Client: My target is a DUF192 domain-containing protein from Phycisphaerae: MASIRLILLLGALWMTACSNGARLPTHQEIAIGGETWVLELALDDDSIRRGLMHRETIPDDGGMLFIFPDSDYRSFWMAYCLVDIDLIFLDGRGTITALHEMKIEPPREAGESELAYNARLKNYESAFPARFAIELPAGSIERLQLRVNQNIPLDLDALKAIRSDADRGLPAGSPPG

My starting design is a 73-residue minibinder: MTNQEYIENLAVNMIKLLEESKAKGKDDIASQVEELMDELLEVLKGRVLNESQFKEIMKIAERFKKVLKKFEQ

Predicted structure:
């Protein structure tokens, strides 16, 4: 009797807290190459366009998971990136379609227009329509021996739900840790 | 021609036409080129491009070709 009432009260408080504080996750744990990675999420146009731009370091077990609104051909470039980045393109099933070891570009020069700077950057292409992309610290592709056609075990239903919530305008939450 | 080469060539040609139109006092042409350069930059800003955005660049390129034609008349 008392245990059931206490459980219901705790459950009600838990449900109220969850429903009253619903926010987009800022990170997702992903298994890559048998290791657990804590990846930041890129869920809207601004975060997707920014990626890991301006980062001076990337945590050894960190990086970014891009969740695109659809499967489409994608190009990335290293505008305003301060460190080399490994890039993985994934189709809608989480299968690797392309891998790139992206290199920093010469910084924008004094007197170089923004247009001239962006126009000279190397493109890194998905080769096939990509639903997801992952940016990892440089050297991760080689260390994990990642290959085209390898599957990354994504929780596809969870990621689609997160994308749907982002499209509805749910605000971002606080990052873990 | 790769998408990278297409974008780079378009930007270079716009910069050249802007400089030429200013040097010849063709302020109407220079203003139109500046507008197209701003639109191109807005598509290119950031780190990711999709196919729809590349098609937008191609539409900007078609409008640029019309401005170039007017300059050459």
């Amino acid at each position: 009797m008392a245990s059931i009432r206490l459980i219901l009260l705790l459950g009600a408080l838990w449900m109220t807290a969850c429903s009253n504080g619903a926010r987009l996750p800022t990170h997702q744990e992903i298994a890559i190459g048998g290791e657990t990675w804590v990846l930041e999420l890129a869920l809207d146009d601004d975060s997707i366009r920014r990626g890991l731009m301006h980062r001076e370091t990337i945590p050894d077990d960190g990086g970014m998971l891009f969740i695109f609104p659809d499967s489409d051909y994608r190009s990335f470039w290293m505008a305003y990136c301060l460190v080399d980045i490994d890039l993985i393109f994934l189709d809608g099933r989480g299968t690797i379609t392309a891998l790139h070891e992206m290199k920093i570009e010469p910084p924008r020069e004094a007197g170089e227009s923004e247009l001239a700077y962006n126009a000279r950057l190397k493109n890194y292409e998905s080769a096939f329509p990509a639903r997801f992309a992952i940016e990892l610290p440089a050297g991760s592709i080689e260390r994990l021996q990642l290959r085209v056609n390898q599957n990354i075990p994504l929780d596809l239903d969870a990621l689609k739900a997160i994308r749907s919530d982002a499209d509805r305008g749910l605000p971002a939450g606080s990052p873990p840790g | 021609m790769t998408n990278q080469e297409y974008i780079e060539n378009l930007a270079v040609n716009m910069i050249k036409l802007l400089e030429e139109s200013k040097a010849k006092g063709k302020d109407d042409i220079a203003s139109q080129v500046e507008e197209l350069m701003d639109e191109l930059l807005e598509v290119l800003k950031g780190r990711v491009l999709n196919e729809s955005q590349f098609k937008e660049i191609m539409k900007i390129a078609e409008r640029f070709k019309k401005v170039l034609k007017k300059f050459e008349q």

How does it sit?

Consultant: Its first two helices lie against the target helix bearing Leu115 and Ala119. A binder loop carrying Arg47 then hydrogen-bonds to target Arg49 and Trp77, and a short strand pairs with the target's backbone at Ser75 before helix 3 begins. All structures and outcomes here are computed predictions, not measurements.

Client: Binder Gln4, in helix 1, contacts target Lys122 and Asn123. The backbone of binder Glu42 bonds to target Arg49, and that of Glu51 to target Asp72 and Tyr73. Would you expect Q4Y, E42Q and E51Q to loosen the hold?

Consultant: Yes, the predicted hold loosens. Tyr4 reaches target Leu121, but the hydrogen bonds to Asn123 and Tyr73 disappear, which may outweigh that gain. The start remains our reference, the best design so far.

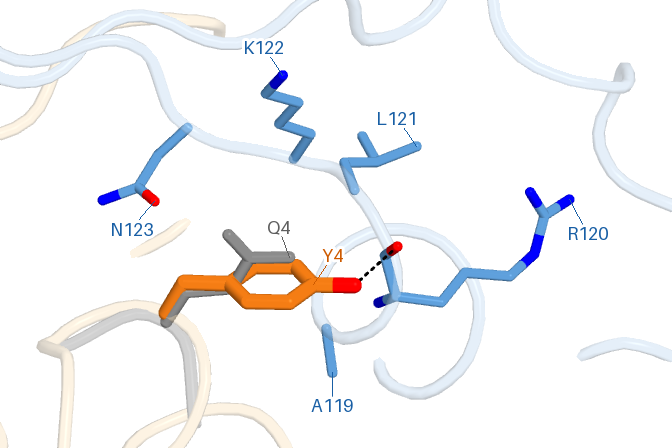
Q4Y beside target Lys122 and Asn123, with the old side chain gray, the new orange and target residues blue. Here and below, any dashes link polar atoms that lie close in one sampled model; some don't hold up in repeat predictions, and the text doesn't count them.

Client: Binder Leu41, in helix 2, rests against target Glu114 and Leu115; Leu44 grazes target Trp77, to which the loop's Gly46 bonds. Hypothetically, would L41F, L44K and G46A make binding worse or better?

Consultant: Far worse, as predicted, with no reliable placement. Added bulk, charge or a stiffer loop could each be responsible.

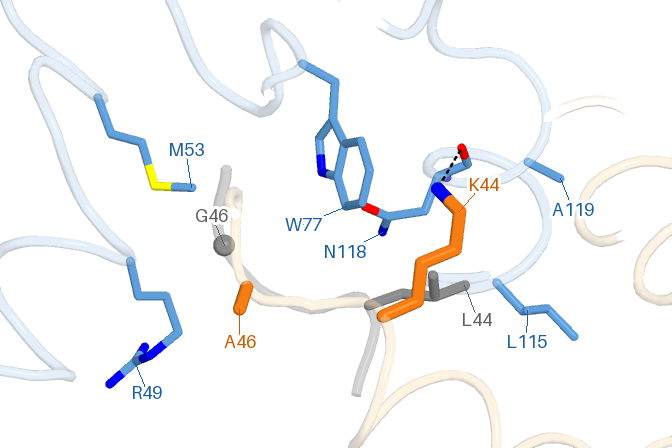
L44K and G46A near target Trp77 and Leu115.

Client: Val48, on the binder's strand, nestles against target Ile48 and Phe76. Can you tell me whether V48F damages the interface?

Consultant: Yes, predicted binding suffers greatly. The ring additionally reaches target Phe68 and Arg74, so lost contacts don't explain it. Perhaps its bulk strains the strand pairing.

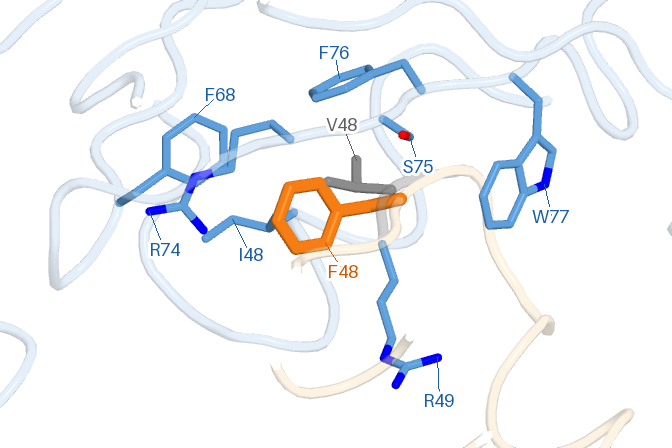
V48F among target Ile48, Phe68, Arg74 and Phe76.

Client: Binder Arg47 forms a salt bridge with target Glu135 and touches Met53 and Cys81. Binder Glu8 and Val43 skim target Ala119 and Arg49, respectively. True or false: a candidate with E8D, V43I and R47Q binds about as well as the reference?

Consultant: False; it is predicted to bind far worse, without a settled pose. Glutamine lacks arginine's charge and reach, a plausible cause, though that mutation isn't isolated.

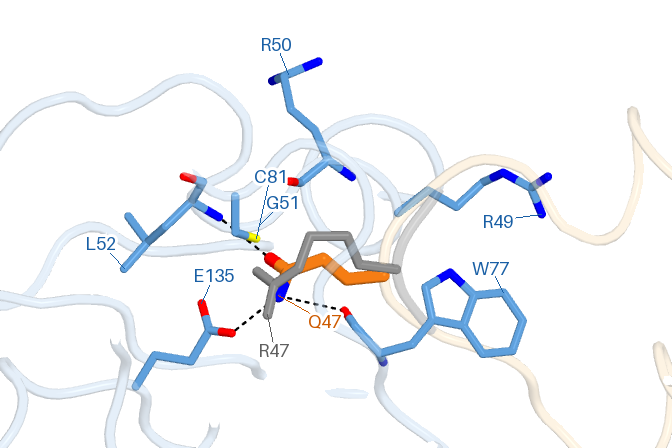
R47Q near target Trp77, Cys81 and Glu135.

Client: Binder Leu40, in helix 2, leans on target Leu115. Would L40H loosen the hold?

Consultant: Yes, the modelled hold loosens sharply, leaving no dependable arrangement. Polar histidine probably suits this greasy contact poorly.

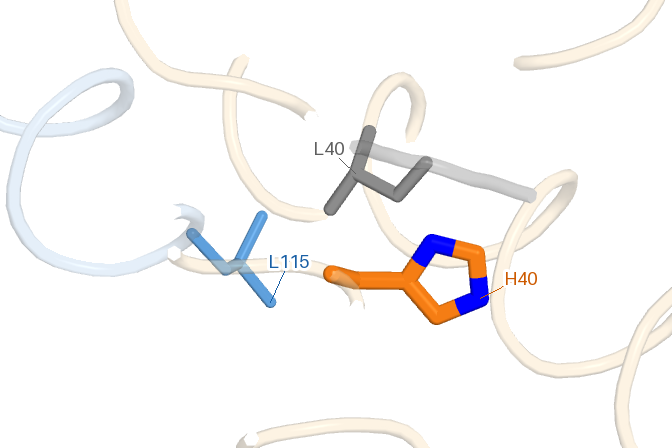
L40H beside target Leu115, overlaid on the earlier pose.

Client: Binder Ile15, in helix 1, only brushes target Ala116. Would I15V be worse or better?

Consultant: Predicted binding is worse. Valine keeps no consistent target contact, presumably because it is one carbon smaller.

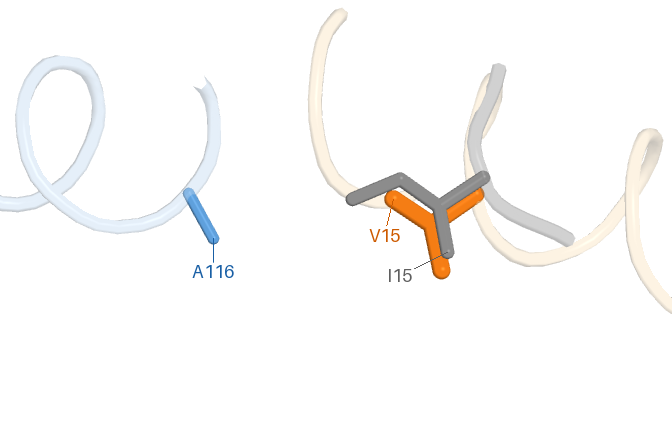
I15V beside target Ala116.

Client: Binder Leu44 skims target Trp77, Leu115 and Asn118. Binder Lys45 bonds through its backbone to target Arg49, which Gln53 grazes from helix 3. Do L44V, K45E and Q53F damage the interface?

Consultant: Yes, binding is expected to suffer badly, and no convincing pose emerges. The new glutamate might repel target Glu114, but the three effects can't be separated.

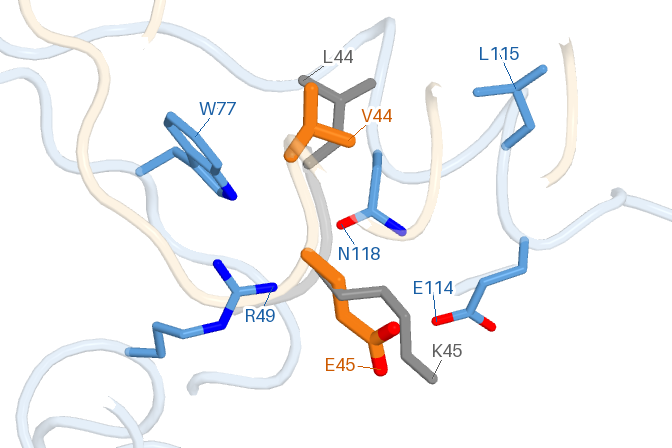
L44V and K45E near target Arg49, Trp77 and Glu114, overlaid on the earlier pose.

Client: Back to binder Val48, against target Ile48 and Phe76. Claim: V48P and the reference bind about equally. True or false?

Consultant: False; computed binding is far worse, with no trustworthy placement. Proline lacks an amide hydrogen and probably distorts the strand.

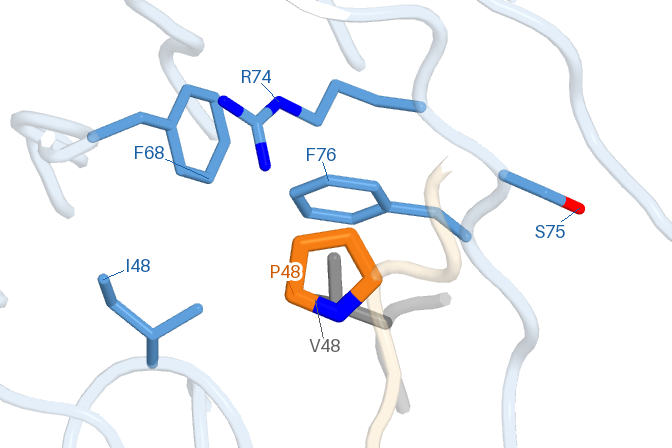
V48P near target Ile48, Ser75 and Phe76.

Client: Binder Met37 and Leu41 both cover target Leu115, while Val48 meets target Phe76. Would you expect M37V, L41K and V48E to loosen the hold?

Consultant: Yes, severely; the prediction finds no secure fit. Putting charges on two hydrophobic patches is probably costly, and the shorter valine may contribute.

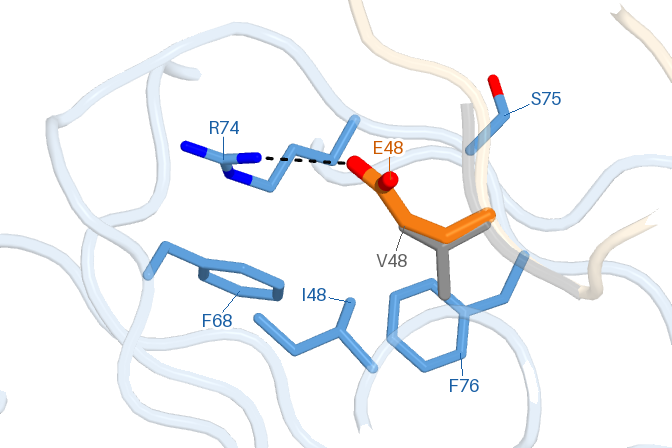
V48E near target Ile48, Phe68 and Phe76.

Client: Binder Glu42, Gly46 and Glu51 make backbone hydrogen bonds to target Arg49, Trp77 and Tyr73, respectively. Would E42K, G46R and E51I make binding worse or better?

Consultant: Far worse, by prediction. All three bonds vanish, and binder Arg47 loses target Arg49 and Met53. The loop seems to shift, and a new salt bridge from binder Lys45 to target Glu114 doesn't compensate.

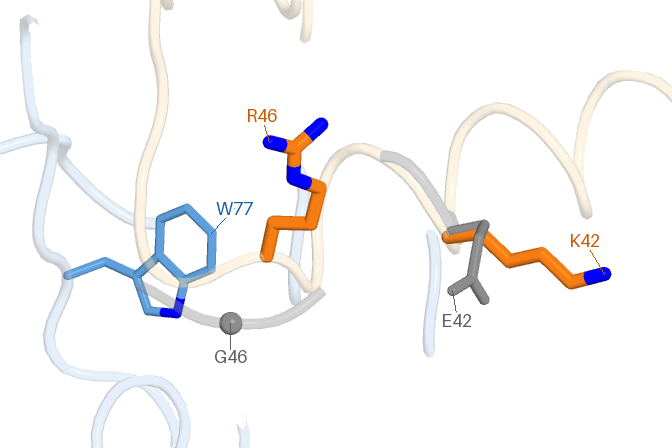
G46R and E42K with target Trp77, the old binder overlaid on the new pose.

Client: Binder Leu49 pairs with target Ser75 and lies against Trp77; binder Val43 brushes target Arg49, and Val48 meets target Phe76. Can you tell whether V43I, V48K and L49I harm the interface?

Consultant: Yes, predicted binding suffers heavily, and the pose becomes uncertain. Lysine in a nonpolar site is one suspect, though either isoleucine could also interfere.

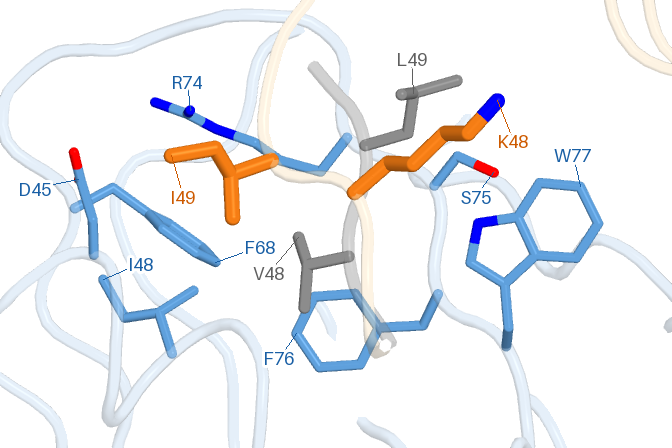
V48K and L49I near target Ile48, Phe76 and Trp77.

Client: Binder Ile15 grazes target Ala116, Glu42 bonds to target Arg49, and Glu51 to target Asp72 and Tyr73. True or false: I15L, E42L and E51D leave binding about equal?

Consultant: False; it is modelled as far worse. Leu15 sits closer against target Ala116, but position 42 loses its bond, Asp51 loses the Tyr73 bond, and binder Leu41 leaves target Leu115. Those losses may outweigh the gains.

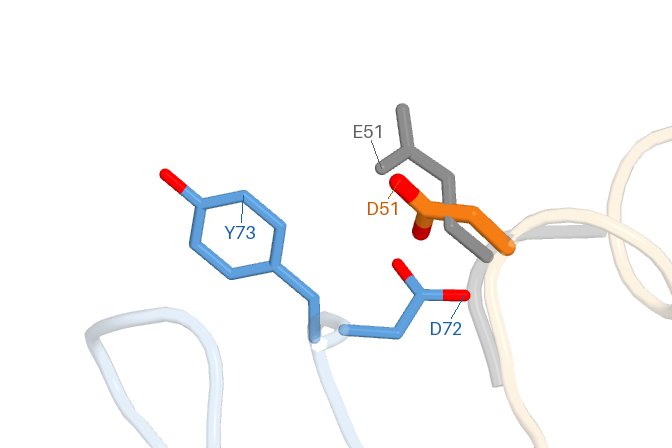
E51D beside target Asp72 and Tyr73.

Client: Binder Asn3, early in helix 1, just reaches target Glu125. Would you expect N3K to loosen the hold?

Consultant: No, the predicted hold tightens, and this candidate becomes the reference. Lys3 only brushes target Tyr73, Ser75, Asn123 and Glu125, so contacts explain little. Attraction to the glutamate may help.

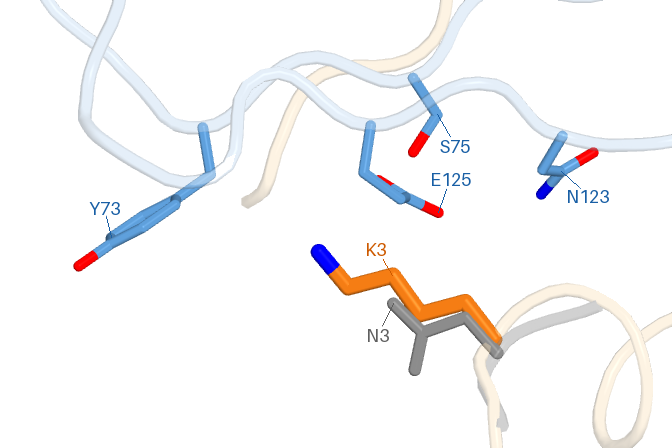
N3K near target Tyr73, Ser75, Asn123 and Glu125.

Client: Alongside that lightly engaged Lys3, binder Gln4 bonds to target Asn123, and Glu51 to target Asp72 and Tyr73. Do K3Y, Q4G and E51D damage the interface?

Consultant: No, predicted binding benefits, and all three carry into the new reference. Tyr3 lies against target Tyr73 and bonds through its backbone to Glu125. Gly4 gives up the Asn123 bond, Asp51 keeps both backbone bonds, and binder Arg47 gains target Arg50. Glycine may let the ring settle, but no single mutation can take credit.

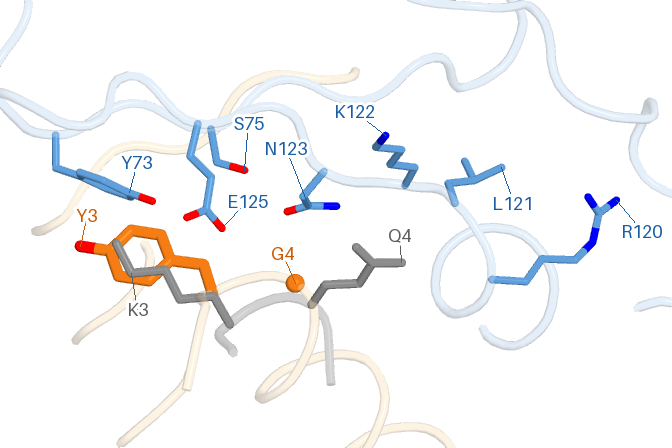
Q4G and K3Y near target Tyr73, Asn123 and Glu125.

Client: Now binder Tyr3, Glu8 and Leu49 rest on target Tyr73, Ala119 and Trp77, respectively. Hypothetically, are Y3M, E8K and L49D worse or better?

Consultant: Far worse for predicted binding, with no clear docking position. Aspartate is probably a poor partner for tryptophan, and losing the tyrosine ring may also hurt.

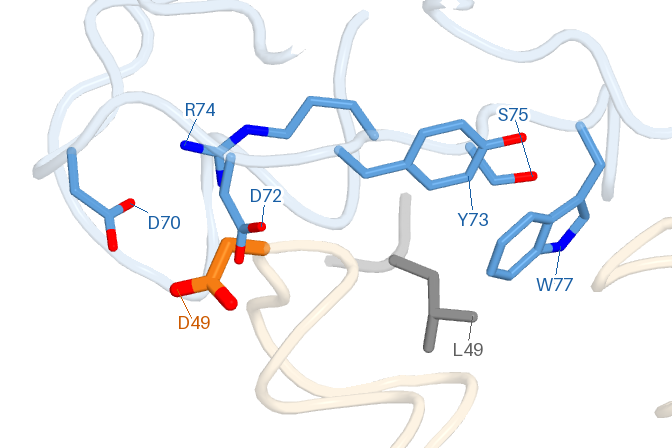
L49D near target Ser75 and Trp77, overlaid on the earlier pose.

Client: Binder Glu8 touches target Ala119, Val48 target Phe76, and the strand's Asn50 target Arg74. Claim: a candidate with E8L, V48F and N50D matches the reference. True or false?

Consultant: False; expected binding is far worse. Leu8 keeps its contact and Asp50 forms a salt bridge with target Arg74, but it also nears negatively charged Asp72, while binder Tyr3 loses its contacts. Phe48 is again a suspect, having hurt alone.

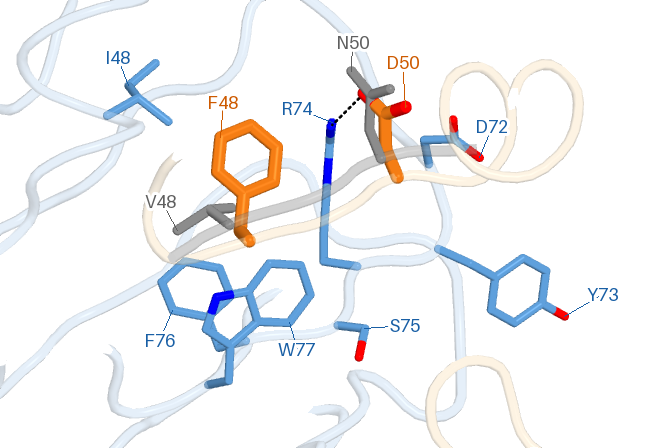
V48F and N50D near target Ile48, Asp72, Arg74 and Phe76.

Client: Which design comes out best?

Consultant: The one carrying N3Y, Q4G and E51D relative to the start, whose interface is confidently predicted: MTYGEYIENLAVNMIKLLEESKAKGKDDIASQVEELMDELLEVLKGRVLNDSQFKEIMKIAERFKKVLKKFEQ

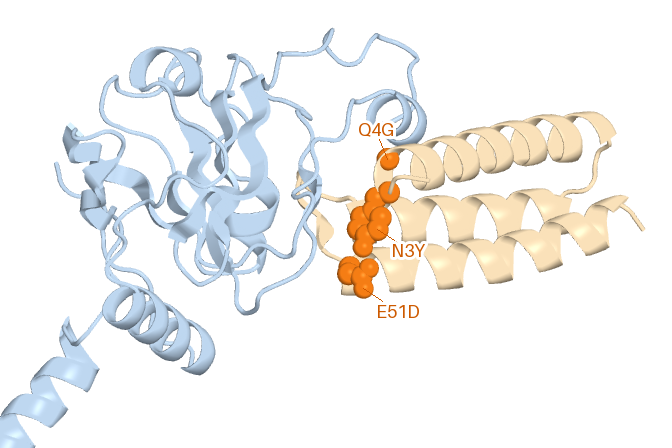
The final complex, with the target pale blue, the binder pale orange and changed side chains as orange spheres.

Client: What does this target want from a binder?

Consultant: The predictions favor a loop and strand that preserve their backbone bonds, with compact, nonpolar Val48 against target Ile48 and Phe76. They also favor hydrophobic Leu40 on target Leu115, and isoleucine over valine at binder position 15.

Combined mutations suggest, less firmly, keeping small Gly46, positive Arg47 toward target Glu135, hydrophobic Leu44 and Leu49 on target Trp77, and Met37 and Leu41 on target Leu115. At binder position 3, lysine improves on asparagine, and tyrosine does better still when accompanied by Gly4 and Asp51.

They disfavor phenylalanine or proline at binder position 48, polar or charged side chains on the hydrophobic patches, and extra contacts gained at the expense of the loop's backbone bonds.